Q: A single aspartate is the only acidic residue in a site rich in leucine and glutamine, on a DNA-binding helix-turn-helix protein from Capnocytophaga. How does a nanobody sit against it?

The target sequence: MKKYTNLEEATEKVDSVLTKIRKLRLAQQLSCEQMGDILGVDTTTYRRIENGQHRLRVETLITIAKALGTTIYSLLEEPNISHTLAEG

The starting nanobody: QVQLQESGGGLVQAGGSLRLSCAASGSISSFNQMGWYRQAPGKEREFVAGILAVGYTKYADSVKGRFTISRDNDTVYLQMNSLKPEDTAVYYCAAMRLIDIATGEVVEYWGQGTQVTVSS

This is the structural model for those sequences.
């Protein structure tokens, strides 16, 4: 069953993306300091972005995806559970 | 199948230099990170240097300023200068690839190792 998008759903999606970003960073043994170095921001700013305490701009998300060796598309992709897609 | 093969190890006097190479077979363009680890007798394997797909380099404090990691296509290099007896170890090439974005699952690949011996 399809659902109309709304702000709450988009916010939950962003939180899911930030969770994936944290997992991918840790899996690659990268610190928040190292992410900051790659992105050209200080450690505190990166930490706030990853924790959802700072606005996540699309440009920033694209840069984070590159730093982690993935794409914005992959970060936004929902878990592949076929019956979940059918619920749509 | 990905296989990593190190070369360039050997015996060198303190203060000398060596250049390690690691050639990968298979699709190297999919590696998220490549790097070098080392293991001295009776010690745990430790990180030496790494390079990300975007070109960002990382070094252990003990080698910073003396070692330089670089990559040229399918080959990763470790230039080791000002070598010390404490650098004596088996050096392993390593590579990592993300295989599941949702879970953060990775596959790690390891070479067989190459011996570096630094005499005083």
């Amino acid at each position: 069953m399809k659902k109309y998008t709304n702000l709450e759903e988009a916010t939950e999606k962003v939180d899911s993306v930030l969770t994936k970003i944290r997992k991918l960073r840790l899996a690659q043994q990268l610190s928040c300091e190292q992410m900051g170095d790659i992105l050209g921001v200080d450690t505190t700013t990166y930490r706030r972005i990853e924790n959802g305490q700072h606005r996540l701009r699309v440009e920033t998300l694209i840069t984070i995806a590159k730093a982690l060796g993935t794409t914005i598309y992959s970060l936004l992709e929902e878990p592949n559970i076929s019956h979940t897609l059918a619920e749509g | 199948q990905v296989q990593l093969q190190e070369s360039g190890g050997g015996l060198v006097q303190a203060g000398g230099s060596l250049r390690l190479s690691c050639a990968a077979s298979g699709s190297i363009s999919s590696f998220n990170q490549m790097g070098w680890y080392r293991q001295a007798p009776g010690k745990e394997r430790e990180f030496v240097a790494g390079i990300l797909a975007v070109g960002y380099t990382k070094y252990a404090d003990s080698v910073k300023g003396r070692f330089t990691i670089s990559r040229d296509n399918d080959t990763v290099y470790l230039q080791m200068n000002s070598l010390k007896p404490e650098d004596t170890a088996v050096y392993y090439c390593a590579a990592m690839r993300l295989i599941d974005i949702a879970t953060g699952e990775v596959v790690e690949y390891w070479g067989q190792g190459t011996q570096v011996t630094v005499s005083s």

A: The binder's CDR2 loop lies against that aspartate, Asp37, and its neighbours, while CDR3 covers target Leu24, Ala27, Gln28 and Ser74. CDR1 hydrogen-bonds to the Gln28 backbone. Numbering is sequential along each chain, with no antibody scheme. All structures and outcomes here are computed, with no experiment behind them.

Q: What does L52F + I101T do to the binder?

A: Leu52 in CDR2 rests on target Leu30, and Ile101 in CDR3 on target Ser74. The pair is predicted to weaken binding. Both contacts persist and Thr101 adds target Leu24, so the contacts explain little, and neither mutation can be singled out.

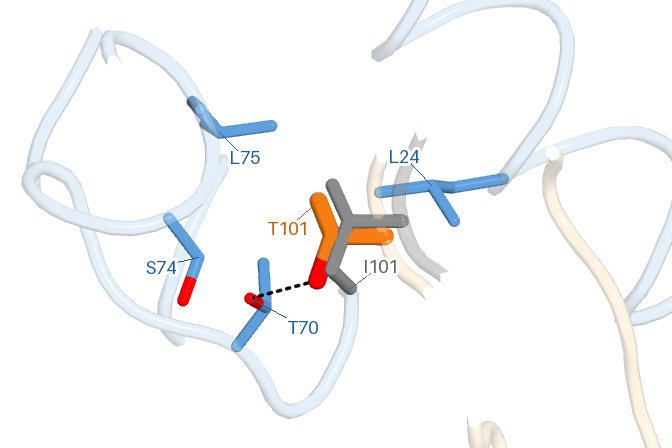
I101T near target Leu24, Thr70, Ser74 and Leu75, with the old side chain gray, the new one orange and target residues blue. Here and below, any dashes link polar atoms that lie close in one sampled model; the text goes by what most predictions agree on, which may be fewer bonds.

Q: What about I101E?

A: This puts a charge where isoleucine meets target Ser74. Predicted affinity falls. Glu101 hydrogen-bonds to target Thr70 and Ser74, but those bonds may not repay the cost of stripping water from a carboxylate.

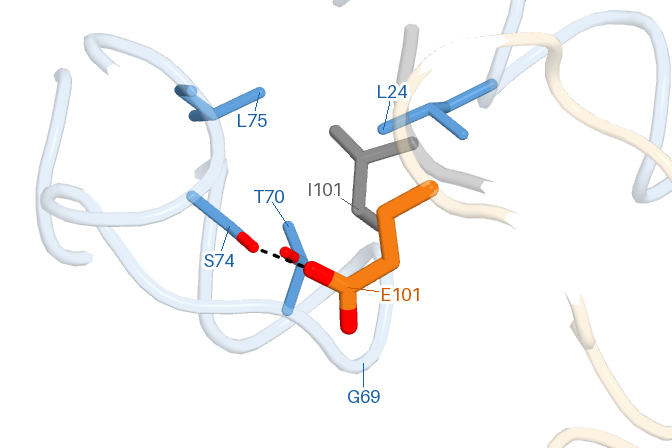
I101E beside target Leu24, Thr70, Ser74 and Leu75.

Q: And S29D?

A: Binder Ser29, in CDR1, makes no lasting contact with the target. Predicted binding is essentially unchanged, and the starting sequence remains the working design. The aspartate finds no partner either.

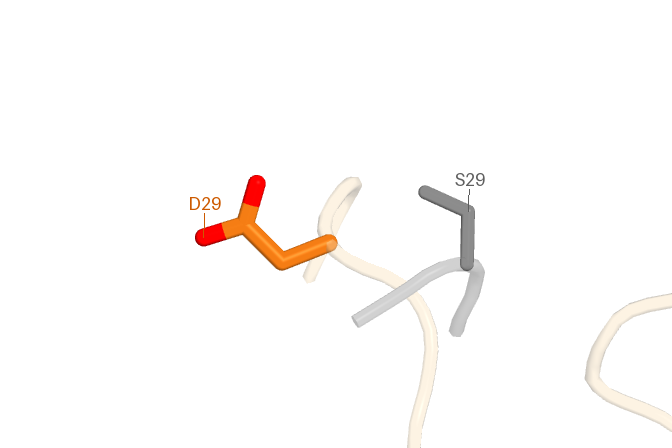
S29D, with the old binder overlaid on the new pose and no target residue close enough to draw.

Q: How does Y56R + L98F fare?

A: Tyr56 in CDR2 lies across target Gln34, Asp37 and Ile38 and hydrogen-bonds to Asp37. Leu98 in CDR3 touches target Leu24 and Gln28. The calculation strongly disfavors this variant. It yields no reliable binding arrangement, so the lost ring, the added bulk or both could be responsible.

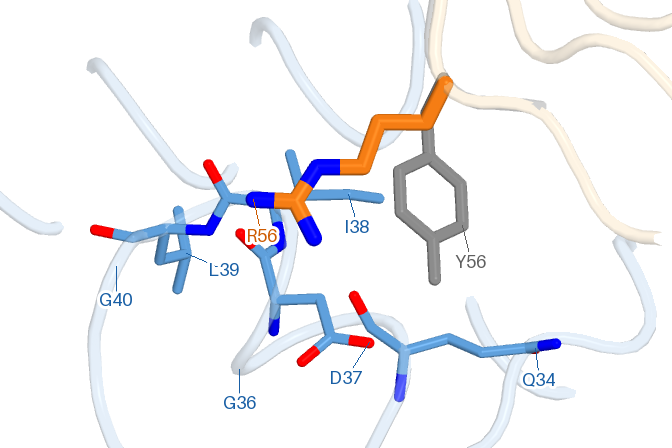
Y56R overlaid on the earlier design's pose, near target Gln34, Asp37 and Ile38.

Q: What happens with V54I?

A: Val54 in CDR2 touches only target Lys66. The mutation is predicted to strengthen binding and enters the working design. Ile54 keeps that contact and reaches target Ile38 and Ala67, suggesting that one extra carbon fills a small hydrophobic gap.

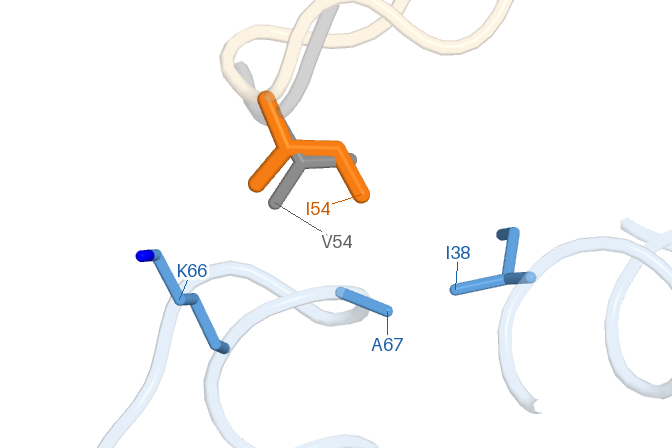
V54I with target Ile38, Lys66 and Ala67.

Q: And Y56T + M96N?

A: This replaces the tyrosine at target Asp37 and a CDR3 methionine resting on target Gln28. Predicted affinity falls sharply. The variant cannot be placed on the target with confidence. Lost packing surface is a plausible cause, though the two mutations are not separated here.

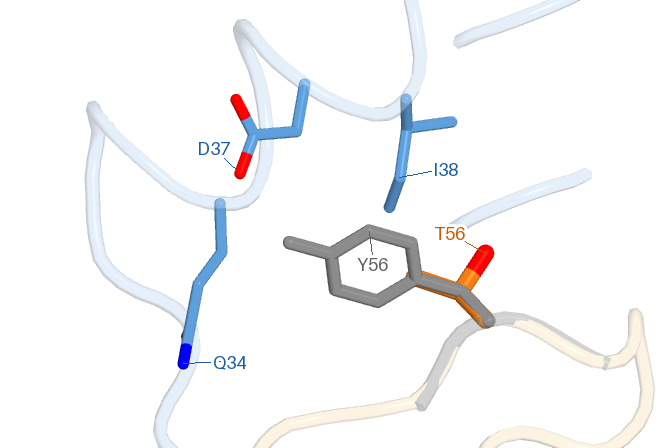
Y56T overlaid on the earlier design's pose, beside target Gln34, Asp37 and Ile38.

Q: What does G104A change?

A: Gly104 in CDR3 only grazes target Leu24 and Ala27. Alanine is predicted to boost binding and is carried forward. It nestles against target Lys23 and Leu24, while binder Ile101 gains contact with target Thr70. The methyl probably adds packing and may also steady the loop.

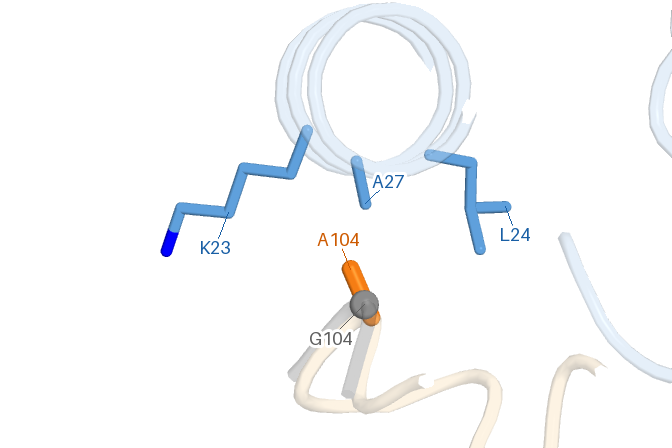
G104A with target Lys23, Leu24 and Ala27.

Q: How about K58N + M96L?

A: Lys58 in CDR2 hydrogen-bonds to the target's Gln29 backbone and leans on its Gln34, while Met96 meets target Gln28. The calculation shows no real preference, so neither mutation is kept. Leu96 holds the Gln28 contact, but Asn58 hardly reaches Gln34. Binder Tyr37 also loses its hydrogen bond to target Gln29, and Ile101 its contact with target Thr70, at little apparent cost.

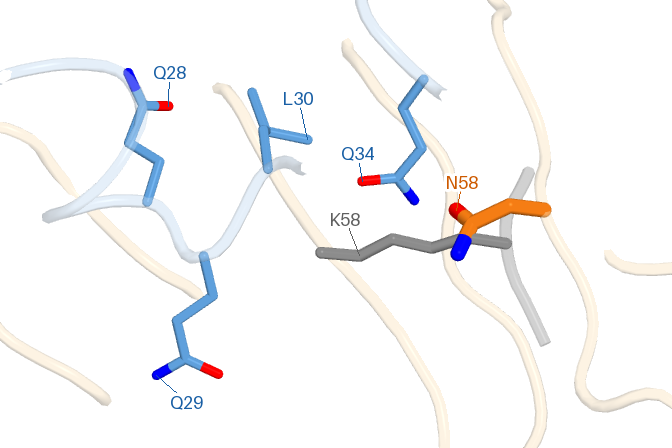
K58N near target Gln28, Gln29, Leu30 and Gln34.

Q: And K58N alone?

A: The same lysine at target Gln29 and Gln34 is replaced, with Met96 intact. Predicted affinity holds level, and the lysine stays. Both hydrogen bonds to Gln29 disappear again, perhaps cheaply because water can replace them. Comparing the two variants suggests that M96L is roughly neutral too.

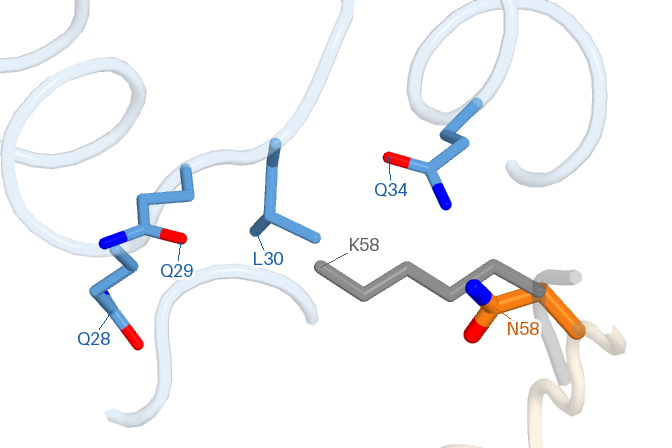
K58N as a single mutation, with target Gln28, Gln29, Leu30 and Gln34.

Q: What comes of I101T + E108L?

A: Ile101 now touches target Leu24, Thr70 and Ser74, and Glu108 in CDR3 brushes target Gln29. Predicted affinity rises, and both mutations join the working design. Thr101 hydrogen-bonds to target Thr70 and sits against Thr70, Ser74 and Leu75, while Leu108 has no stable contact. A hydroxyl and a methyl seem suited to this partly polar patch. Still, removing the glutamate's charge may matter, and the earlier pair containing I101T is disfavored, so threonine cannot take sole credit.

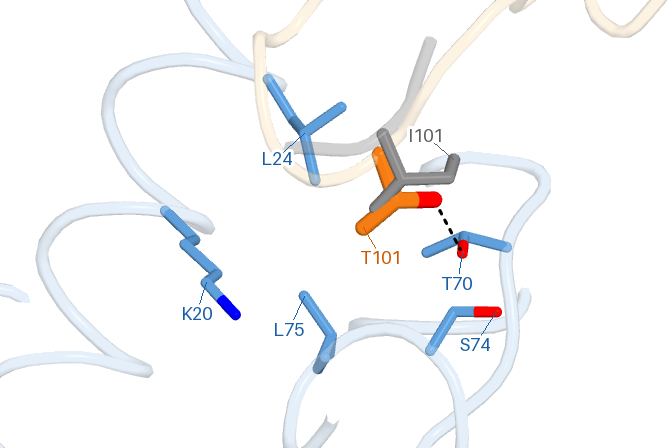
I101T among target Leu24, Thr70, Ser74 and Leu75.

Q: What about M96L + L98I?

A: Met96 rests on target Gln28, and Leu98 now lies against target Leu24 and Thr70. The variant is predicted to diminish binding. Leu96 keeps its contact, but Ile98 trades Thr70 for Gln28. Binder Asn32 loses hydrogen bonds to target Gln28 and the Ala67 backbone, gaining one to the Gly69 backbone. Since M96L appears neutral earlier, isoleucine's different branching is the likelier cause.

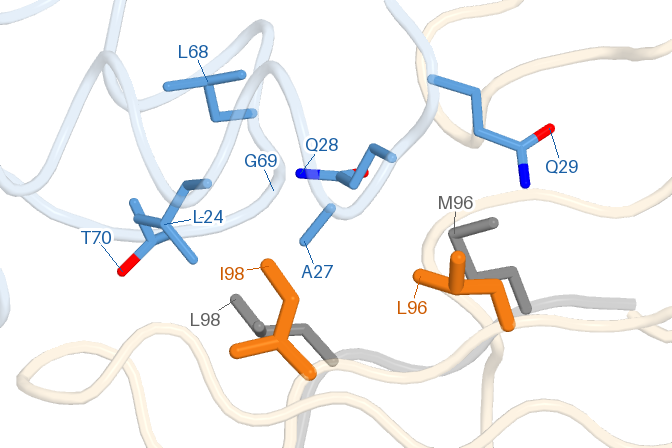
M96L + L98I near target Leu24, Ala27, Gln28 and Thr70.

Q: And L52M + Y56F?

A: Leu52 touches target Leu30, and Tyr56 spans target Gln34, Asp37 and Ile38. The calculation disfavors the pair. Met52 adds contacts with target Ile38 and Ala67, but Phe56 loses the Asp37 hydrogen bond and the Gln34 contact, and Lys58 lets go of the target backbone. The missing hydroxyl may be to blame, although methionine could contribute.

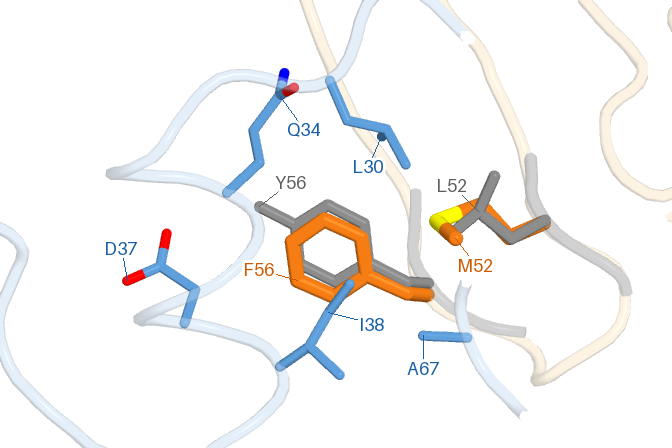
L52M + Y56F with target Leu30, Gln34, Asp37, Ile38 and Ala67.

Q: What does S29D do in the current working design?

A: Binder Ser29 still has no regular partner on the target. Predicted binding again stays about the same, and the serine is retained. Asp29 makes no lasting contact, which probably explains the indifference.

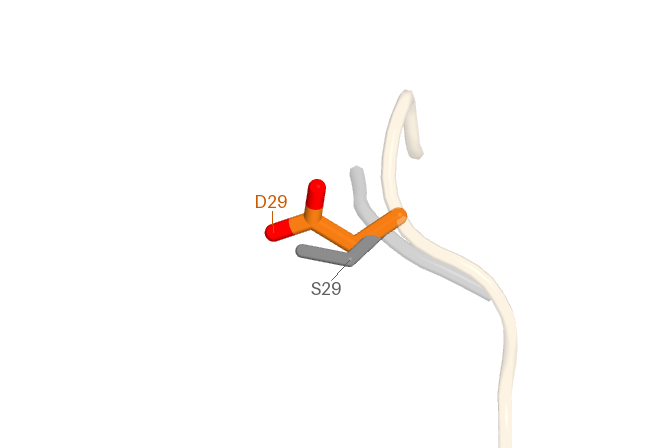
S29D, with no target residue near enough to show.

Q: How does L98R turn out?

A: The leucine lies against target Leu24 and Thr70. Arginine is predicted to weaken binding greatly. It keeps both contacts and hydrogen-bonds to the target's Gly69 backbone, but Thr101 loses its packing against Thr70. A long, charged side chain likely costs more beside Leu24 than one bond returns.

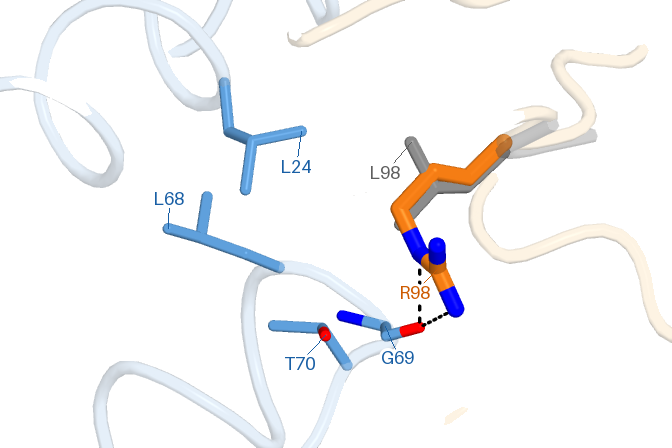
L98R beside target Leu24, Leu68, Gly69 and Thr70.

Q: What about I54F?

A: Ile54 meets target Ile38, Lys66 and Ala67. Predicted affinity falls. Phe54 keeps Ile38 and Ala67 but loses Lys66, suggesting that a broad, flat ring fits this space less well than isoleucine.

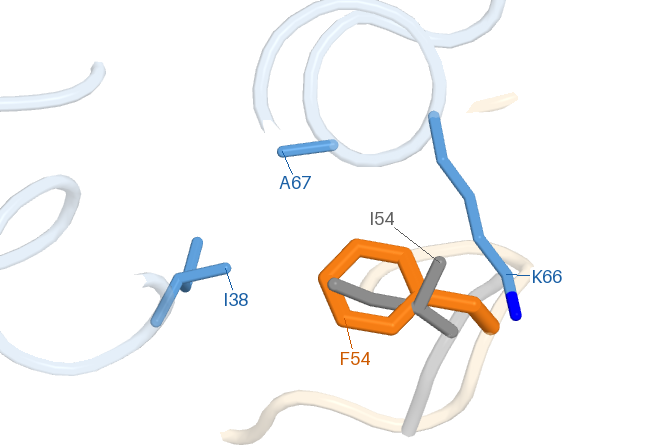
I54F with target Ile38, Lys66 and Ala67.

Q: And Y56T by itself?

A: Tyr56 covers target Gln34, Asp37 and Ile38, with its hydrogen bond to Asp37. The mutation is strongly disfavored by the calculation. Thr56 reaches only Ile38, binder Leu52 comes off target Leu30, and binder Tyr37 and Lys58 lose their bonds to target Gln29. The tyrosine appears to hold this whole side of the interface in place.

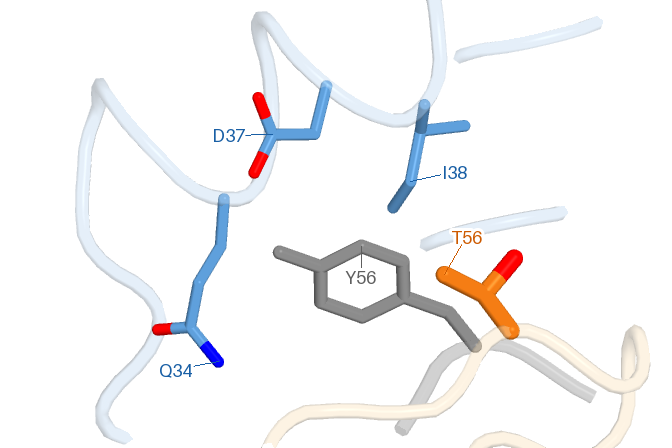
Y56T beside target Gln34, Asp37 and Ile38.

Q: Which design comes out best overall?

A: The one carrying V54I + I101T + G104A + E108L. The calculation favors it over the start by a wide margin and models its interface with confidence.

Its sequence: QVQLQESGGGLVQAGGSLRLSCAASGSISSFNQMGWYRQAPGKEREFVAGILAIGYTKYADSVKGRFTISRDNDTVYLQMNSLKPEDTAVYYCAAMRLIDTATAEVVLYWGQGTQVTVSS

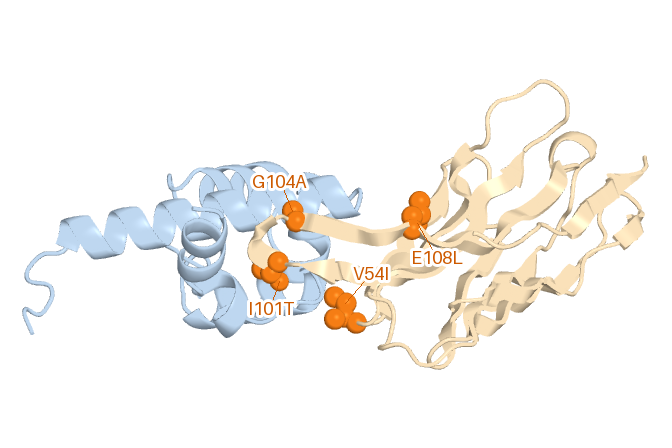
The final complex, with the target pale blue, the binder pale orange and side chains that differ from the start as orange spheres.

Q: So what does this target want from a binder?

A: In CDR2, the predictions favor tyrosine at 56, laying a ring over target Gln34 and Ile38 and hydrogen-bonding to Asp37. At 54 they prefer isoleucine to valine or phenylalanine for bridging target Ile38, Lys66 and Ala67. Leucine stays at 52, though its alternatives appear only in pairs.

In CDR3, they favor leucine at 98 and alanine at 104, both against target Leu24, and threonine at 101 beside target Thr70, at least together with Leu108. Binder Asn32 and Gln33 add hydrogen bonds around target Gln28, while binder positions 29 and 58 tolerate the replacements tried.

They argue against shrinking Tyr56, or placing arginine at 98 or glutamate at 101. Those two charged residues gain hydrogen bonds yet lower predicted affinity, so uncharged side chains of closely matched size are the favored choice there.